The site on this Proteus mirabilis acetyltransferase mixes aromatic and aliphatic side chains with charges of both signs, spread over strands and loops. A nanobody must cover the nonpolar surface while compensating any polar groups that it strips of water. All structures and binding effects here are computed, and no binder has been made or assayed.

Target sequence: MKCLTAIDKSIINNPFYVIDDKKLSIPVASGFLDLKTGFAEAIFTLPECMGKGYAGLILKQLQYEAKQRNFVQLFLDATPNAMLFYLKQGFTVLEEREYYSSLAQANLHCYRMYIDL

Starting nanobody: QVQLVESGGGLVQAGGSLRLSCAASRRIFRFYEIAWFRQAPGKEREFVAKINWNTGSTTYGDSVKGRFTISRDNAEYLVYLQMDSLKPEDTAVYYCAAGKPGADWNDKADIDYWGQGTQVTVSS

The two are predicted to dock like this:
């Protein structure tokens, strides 16, 4: 299912995908490909819809979009609690990173991961 | 062990052209953005151009935009800087540099690798 919703300049320039639940008429999963960096960004699944494969479908579509543009890899930054999910999706850990989060007022860990296309 | 090696520098007349090459290790070429910087005598090192290894996206400094072109040869692990319409002001040591995706290229401490540099001299 190809899901394009509300138009935005950043969305127009970057492939953006949404999966809607037909019964609820709301988006239950989403994500986009940043064409400048080659990163999958804002990967989201509603908590009550987790475990149904929606994030995996979004990632597969983003991999397709990247491959069509001759990218050689797709990248993302995973939180520690999401790392196992991305490993199961075929991503490999490239490096552990720390960044300062003003919201958390602390350094947080993430894992930069990639998949060859 | 050397991660980045520049070549192709030399003496050229104003208005002329020169192509610099940056040979990168396989790991750098595969996972890092590669950029060119330059440093004129008595001045700070300044950004010239960068290219994203994956997307091919390019960025140029204002003083070189339209005259310089950065490109990649994926088969040979080379990044080129084609310099056209050279001016005496382009005289500098040119450095190849590599930073992780998302690096702040305005913060030189955020850049992981630097080459040894190659001299470019533009005579009038």
């Amino acid at each position: 299912m190809k899901c394009l919703t509300a138009i935005d300049k950043s969305i127009i320039n970057n492939p953006f995908y949404v999966i809607d639940d037909k019964k609820l008429s709301i988006p239950v999963a989403s994500g986009f490909l940043d064409l400048k960096t080659g990163f999958a960004e804002a990967i989201f699944t509603l908590p009550e819809c987790m475990g149904k494969g929606y994030a995996g479908l979004i990632l597969k579509q983003l991999q397709y979009e990247a491959k069509q543009r001759n990218f050689v890899q797709l990248f993302l930054d995973a939180t520690p609690n999401a790392m196992l999910f991305y490993l199961k999706q075929g991503f490999t850990v490239l490096e552990e990173r720390e960044y300062y989060s003003s919201l958390a007022q602390a350094n947080l860990h993430c894992y930069r991961m990639y998949i060859d296309l | 062990q050397v991660q980045l090696v520049e070549s192709g520098g030399g003496l050229v007349q104003a208005g002329g052209s020169l192509r610099l090459s940056c040979a990168a290790s396989r790991r750098i070429f595969r996972f890092y953005e590669i950029a060119w910087f330059r440093q004129a005598p008595g001045k700070e090192r300044e950004f010239v151009a960068k290219i994203n290894w994956n997307t091919g996206s390019t960025t140029y400094g204002d003083s070189v935009k339209g005259r310089f072109t950065i490109s990649r040869d994926n088969a040979e692990y080379l990044v080129y800087l084609q310099m056209d319409s050279l001016k005496p002001e382009d005289t500098a040591v040119y450095y190849c540099a590599a930073g992780k995706p998302g690096a702040d290229w305005n913060d030189k401490a955020d850049i992981d690798y630097w080459g040894q540099g190659t001299q470019v001299t533009v005579s009038s």

Numbering is sequential along each chain. Swaps are made in the binder's parent sequence, meaning the best design so far. The starting nanobody has no reliable pose, so its contacts are unknown.

The first design carries N54Y in CDR2. Its complex is predicted to be looser than the parent's, and the pose remains unresolved.

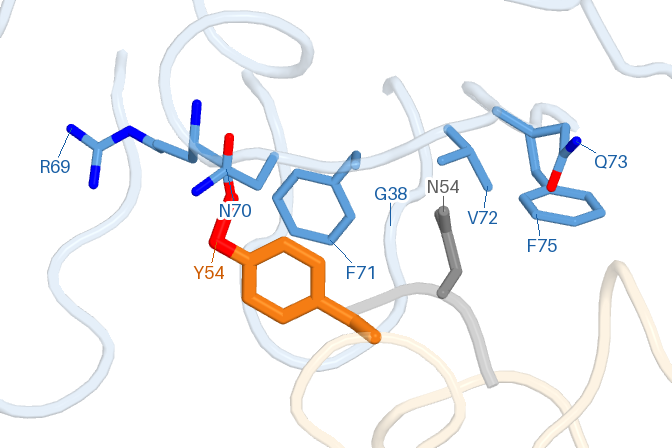
N54Y near target F71, V72 and Q73, with the old side chain gray, the new one orange and target residues blue. Each close-up shows one of several predicted models, with close polar atoms joined by dashes; the text counts only contacts that most of the models share.

W53L/N54I makes two adjacent CDR2 residues aliphatic. This variant is expected to associate less readily than the parent, with no dependable geometry to explain why.

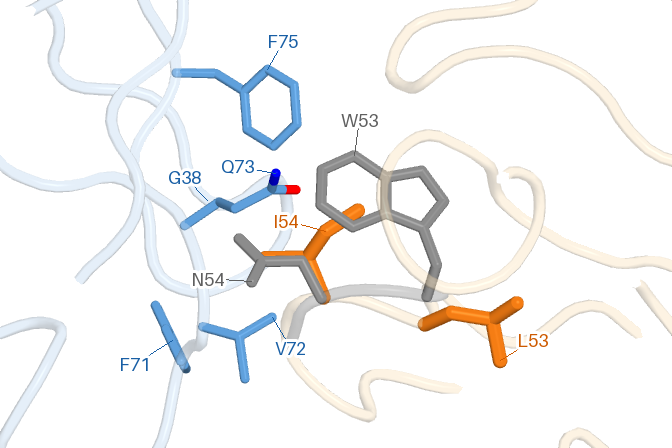
W53L/N54I near target F71, Q73 and F75.

W53F/N54V pairs a smaller aromatic ring with a branched side chain. The target is modelled as less well engaged, again without a settled pose.

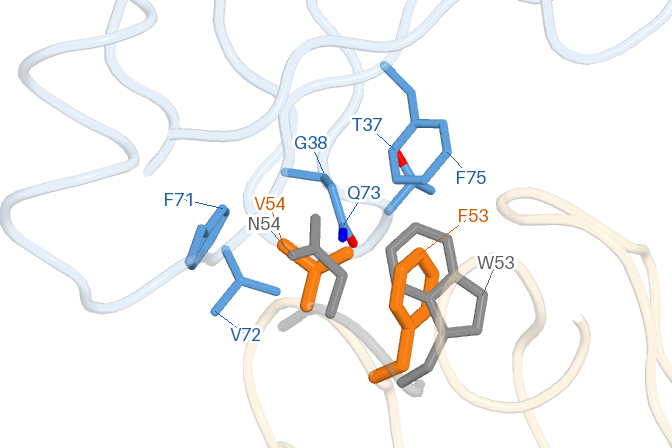
W53F/N54V near target T37, F71 and F75.

N52D/T55I adds an acid to CDR2 and removes a hydroxyl. The computed complex is looser than the parent's, and its contacts cannot be assigned.

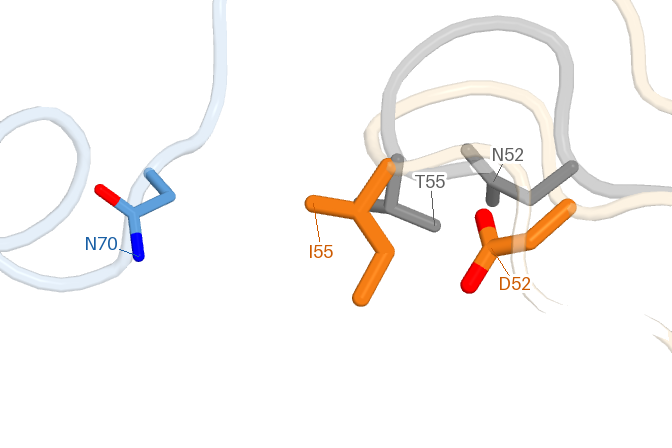
N52D/T55I near target N70, with the old binder superposed on the new pose.

T55K/P101L adds a positive charge to CDR2 and removes a CDR3 proline. Predicted association is poorer and the pose uncertain, so the starting sequence remains the parent.

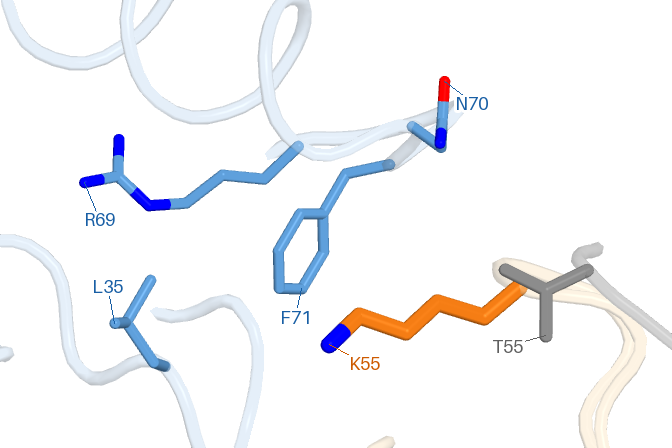
T55K near target L35, N70 and F71, with the old binder superposed on the new pose.

S57Y/K100Y places tyrosines in CDR2 and CDR3. The target is predicted to be engaged far better, and both swaps are kept. A defined pose emerges, with binder Y57 against target K36 and binder Y100 against target R112. The rings plausibly offer broad surfaces to these long basic side chains, and removing lysine may ease repulsion, but neither swap can be credited alone.

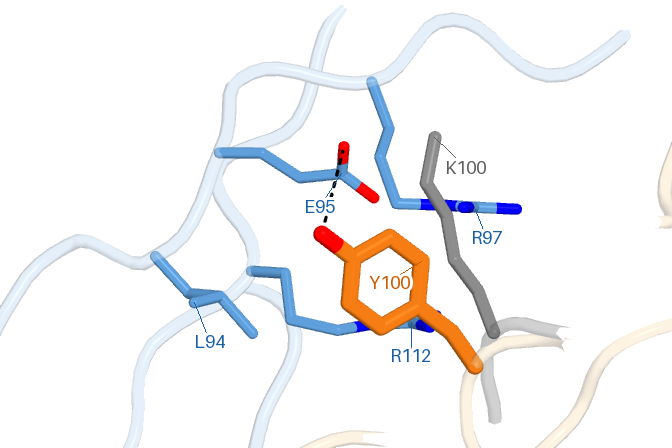
K100Y near target E95, R97 and R112.

T55R/Y57F removes two CDR2 hydroxyls. Binder T55 contacts target L35, K36 and F71 and hydrogen-bonds to the K36 backbone, while binder Y57 rests on that lysine. The predicted complex is far looser. The pose becomes uncertain, perhaps because arginine cannot reproduce threonine's compact fit, although Y57F may contribute.

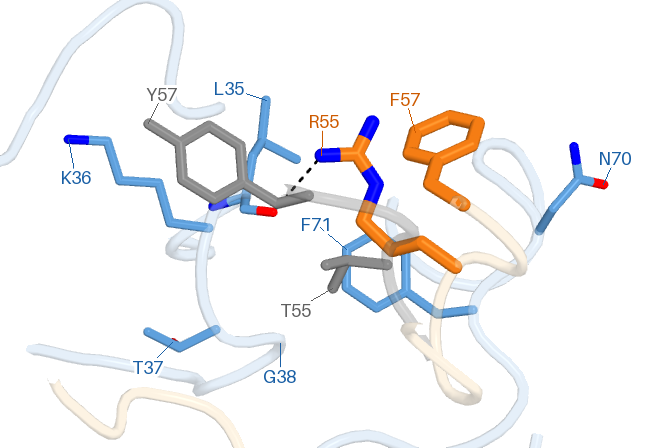
T55R/Y57F near target L35, K36 and F71.

T55E alone replaces the same backbone-bonded threonine. The variant is expected to associate far less readily and cannot be placed reliably. A longer carboxylate side chain, unable to donate a hydrogen bond, probably suits this spot poorly.

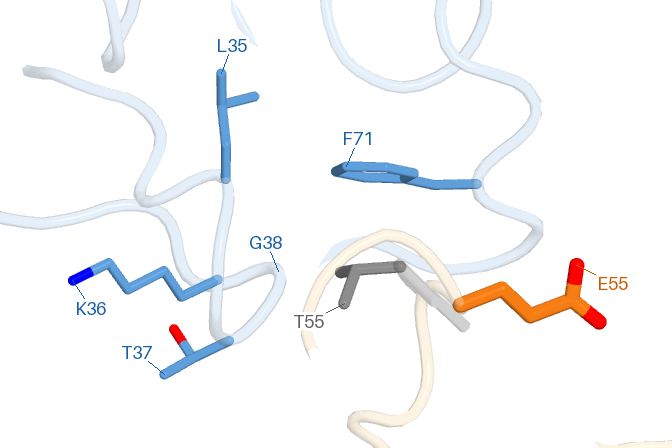
T55E superposed on the earlier pose, near target L35, K36 and F71.

N54Y/Y57W enlarges two CDR2 residues. Binder N54 touches target F71 and hydrogen-bonds to the backbone of V72 and Q73, while binder Y57 meets target K36. Modelled engagement is far worse. No clear pose survives, which could reflect lost hydrogen bonds or added bulk at either position.

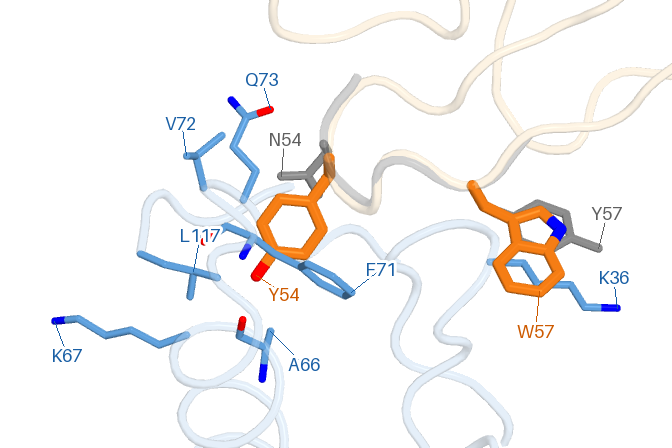
N54Y/Y57W superposed on the earlier pose, near target K36, F71 and Q73.

G102E replaces a CDR3 glycine that only grazes target T37. The complex is predicted to be tighter, and the swap joins the parent sequence. Binder E102 forms salt bridges with target R97 and R112. These apparently outweigh the packing lost by binder N54, T55 and P101 against target F71, L35 and F39, respectively.

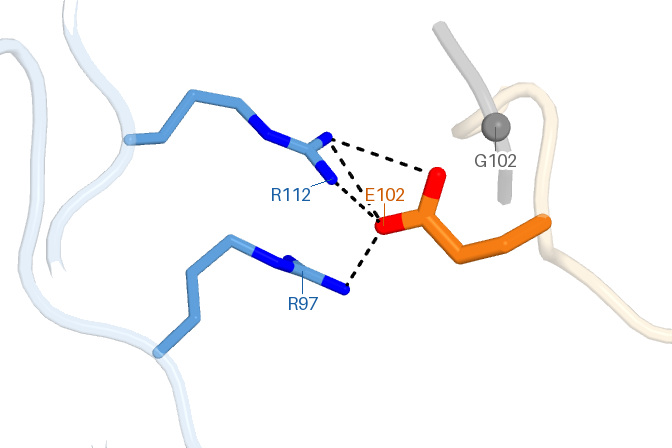
G102E near target R97 and R112.

N54Y is now made alone, where the asparagine bonds to the backbone of target V72 and Q73 and lies against F75. Computed association is far poorer. The pose is no longer defined, suggesting that a bulky ring cannot substitute for the small amide beside the target backbone.

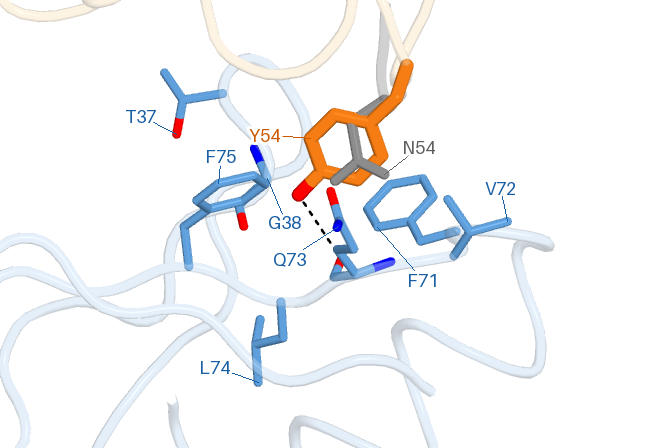
N54Y near target V72, Q73 and F75.

E33K/E102L removes two binder acids: E33 in CDR1 brushes target K36, and E102 bridges target R97 and R112. The target is predicted to be engaged far worse. Binder K33 finds no lasting partner, and L102 merely leans on target R112. The lost salt bridges are a likely cause, though the charge reversal at position 33 may also matter.

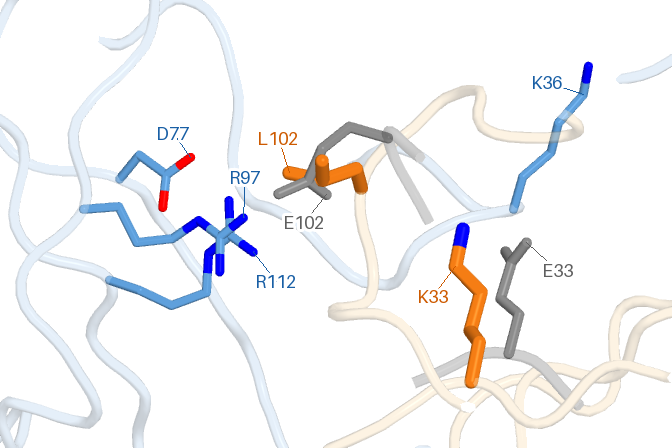
E33K/E102L near target K36, R97 and R112.

T55V exchanges a hydroxyl for a methyl in a residue that touches target K36, T37 and F71 and bonds to the K36 backbone. The modelled complex is far looser. Valine retains only the F71 contact, and a new salt bridge from binder R27 to target E95 does not compensate. Because valine nearly matches threonine in shape, the hydroxyl appears to be what counts.

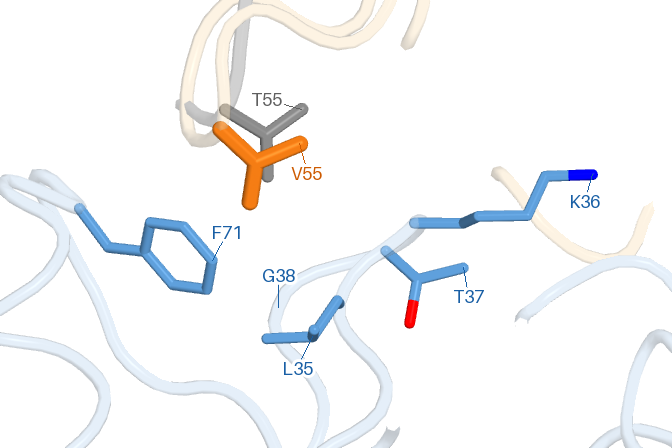
T55V near target K36, T37 and F71.

W53M/D107N changes residues in CDR2 and CDR3 that lack persistent target contacts. The variant is expected to associate more readily, and both swaps are retained. Neither new residue holds a contact, but binder N54 gains a hydrogen bond to the target T37 backbone. The benefit may be indirect, through loop positioning, and cannot be assigned to either swap.

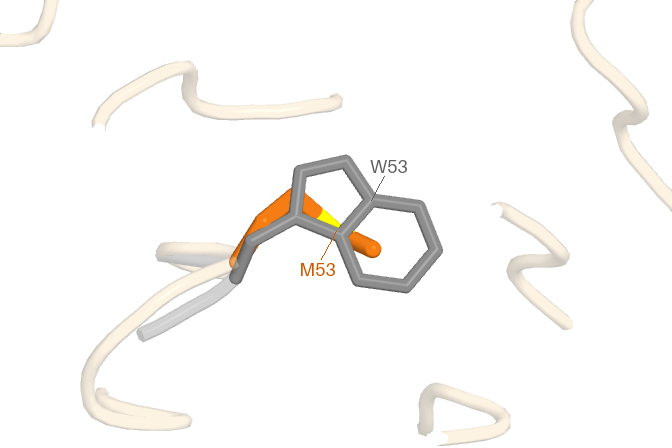
W53M, with no target residue close enough to draw.

N54Q/Y100E lengthens the amide that bonds to the backbone of target T37, V72 and Q73 and touches F75. It also replaces the tyrosine that hydrogen-bonds to target E95 and lies against E95 and R97. Predicted engagement is worse. Binder Q54 contacts target F71, Q73 and F75 but keeps only the Q73 backbone bond, while binder E100 pairs with target R97 yet sits near the like-charged E95. Binder F29 and Y57 also lose contact with target E95 and I12, respectively. Both an overlong amide and charge repulsion may contribute.

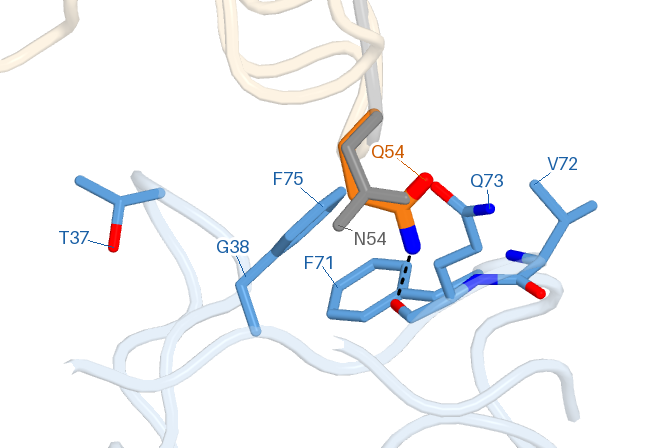
N54Q near target T37, V72 and Q73.

F29W enlarges a CDR1 ring resting on target L94 and E95. The predicted complex is about as tight as the parent's, and the swap is not adopted. Tryptophan touches only L94, so its extra surface seems to add nothing useful.

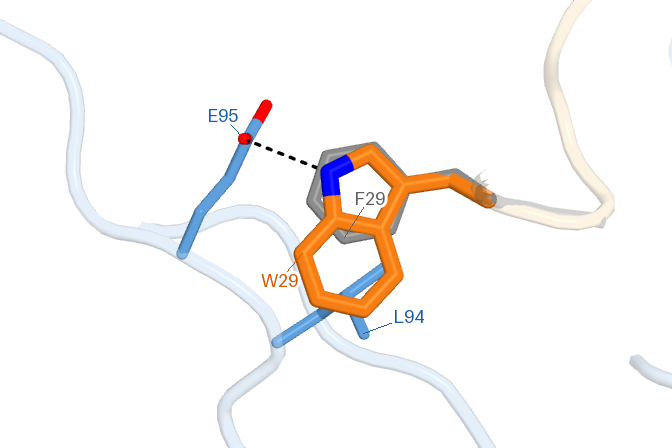
F29W near target L94 and E95.

F31R/N54I replaces a CDR1 ring set among target F39, F75, L94 and R112, together with the backbone-bonded asparagine. The variant is expected to associate far less readily. Binder R31 has no stable partner, and I54 keeps only the contact with target F75. Binder F29 leaves target L94 and E95, and binder R30 leaves target F75. Losing both nonpolar packing and hydrogen bonds probably explains the decline, in unknown proportions.

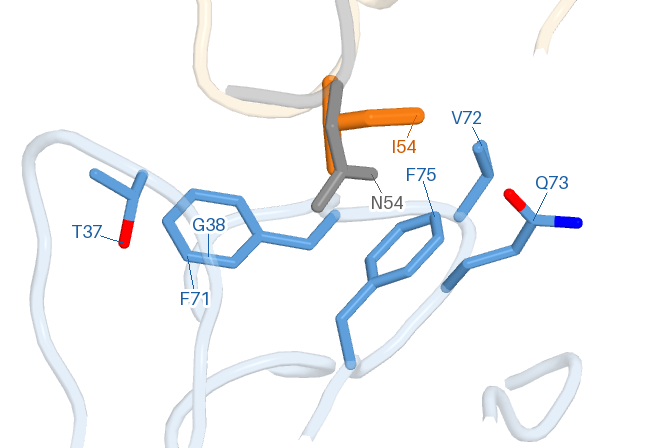
N54I near target V72, Q73 and F75.

Y32R/M53S alters CDR1 and CDR2 residues that have no sustained target contact. The target is predicted to be engaged better, and both swaps are kept. Binder R32 forms a salt bridge with target E95, while binder S53 remains without a partner. Binder R30 gives up target F75 and pairs with D116, binder F31 gains target Y114, and binder N54 adds packing against target Q73. Binder F29 releases target L94 and E95. The new charge pairs plausibly outweigh the lost packing, although M53S may also help.

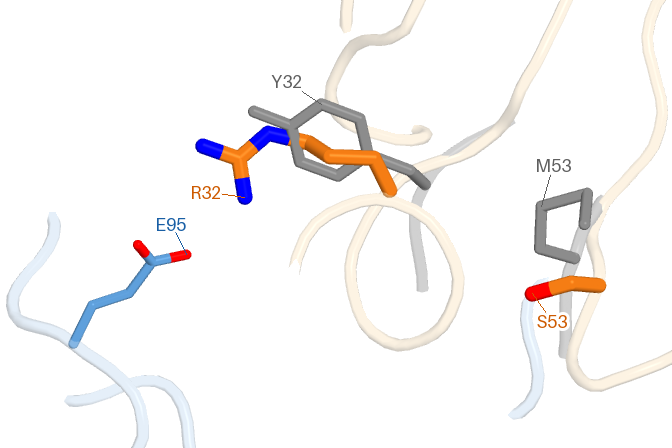
Y32R/M53S near target E95.

This design is the best overall and is predicted to bind far better than the start, with a confidently modelled interface. It carries Y32R/W53S/S57Y/K100Y/G102E/D107N.

Final sequence: QVQLVESGGGLVQAGGSLRLSCAASRRIFRFREIAWFRQAPGKEREFVAKINSNTGYTTYGDSVKGRFTISRDNAEYLVYLQMDSLKPEDTAVYYCAAGYPEADWNNKADIDYWGQGTQVTVSS

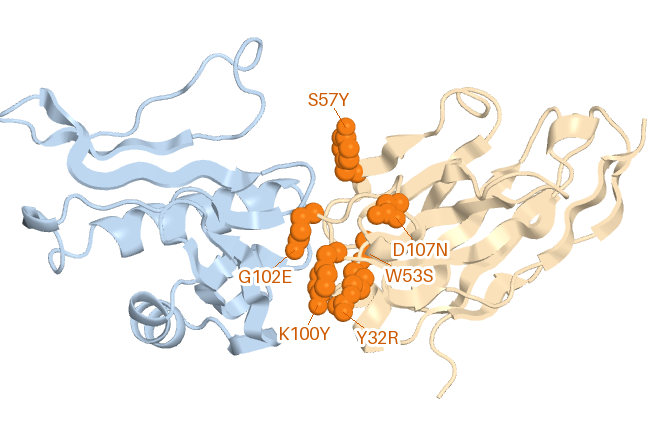
The final complex, with the target pale blue, the binder pale orange and side chains that differ from the start as orange spheres.

The predictions favor short polar side chains where CDR2 meets the target backbone: asparagine at binder position 54 for target V72 and Q73, and threonine at 55 for target K36. Rings supply packing around them, with binder F31 on target F75, L94 and Y114, binder Y57 on target K36, binder Y100 on target E95 and R97, and binder P101 on target T37. Complementary charges complete the interface, with an acid at binder position 102 for target R97 and R112, and arginines at binder positions 30 and 32 for target D116 and E95.

The predictions most clearly disfavor a bulky ring at binder position 54 and loss of the hydroxyl at 55, despite the aromatic target residues nearby. Paired swaps suggest, less firmly, avoiding a charge at 31, an acid at 100 and a nonpolar residue at 102.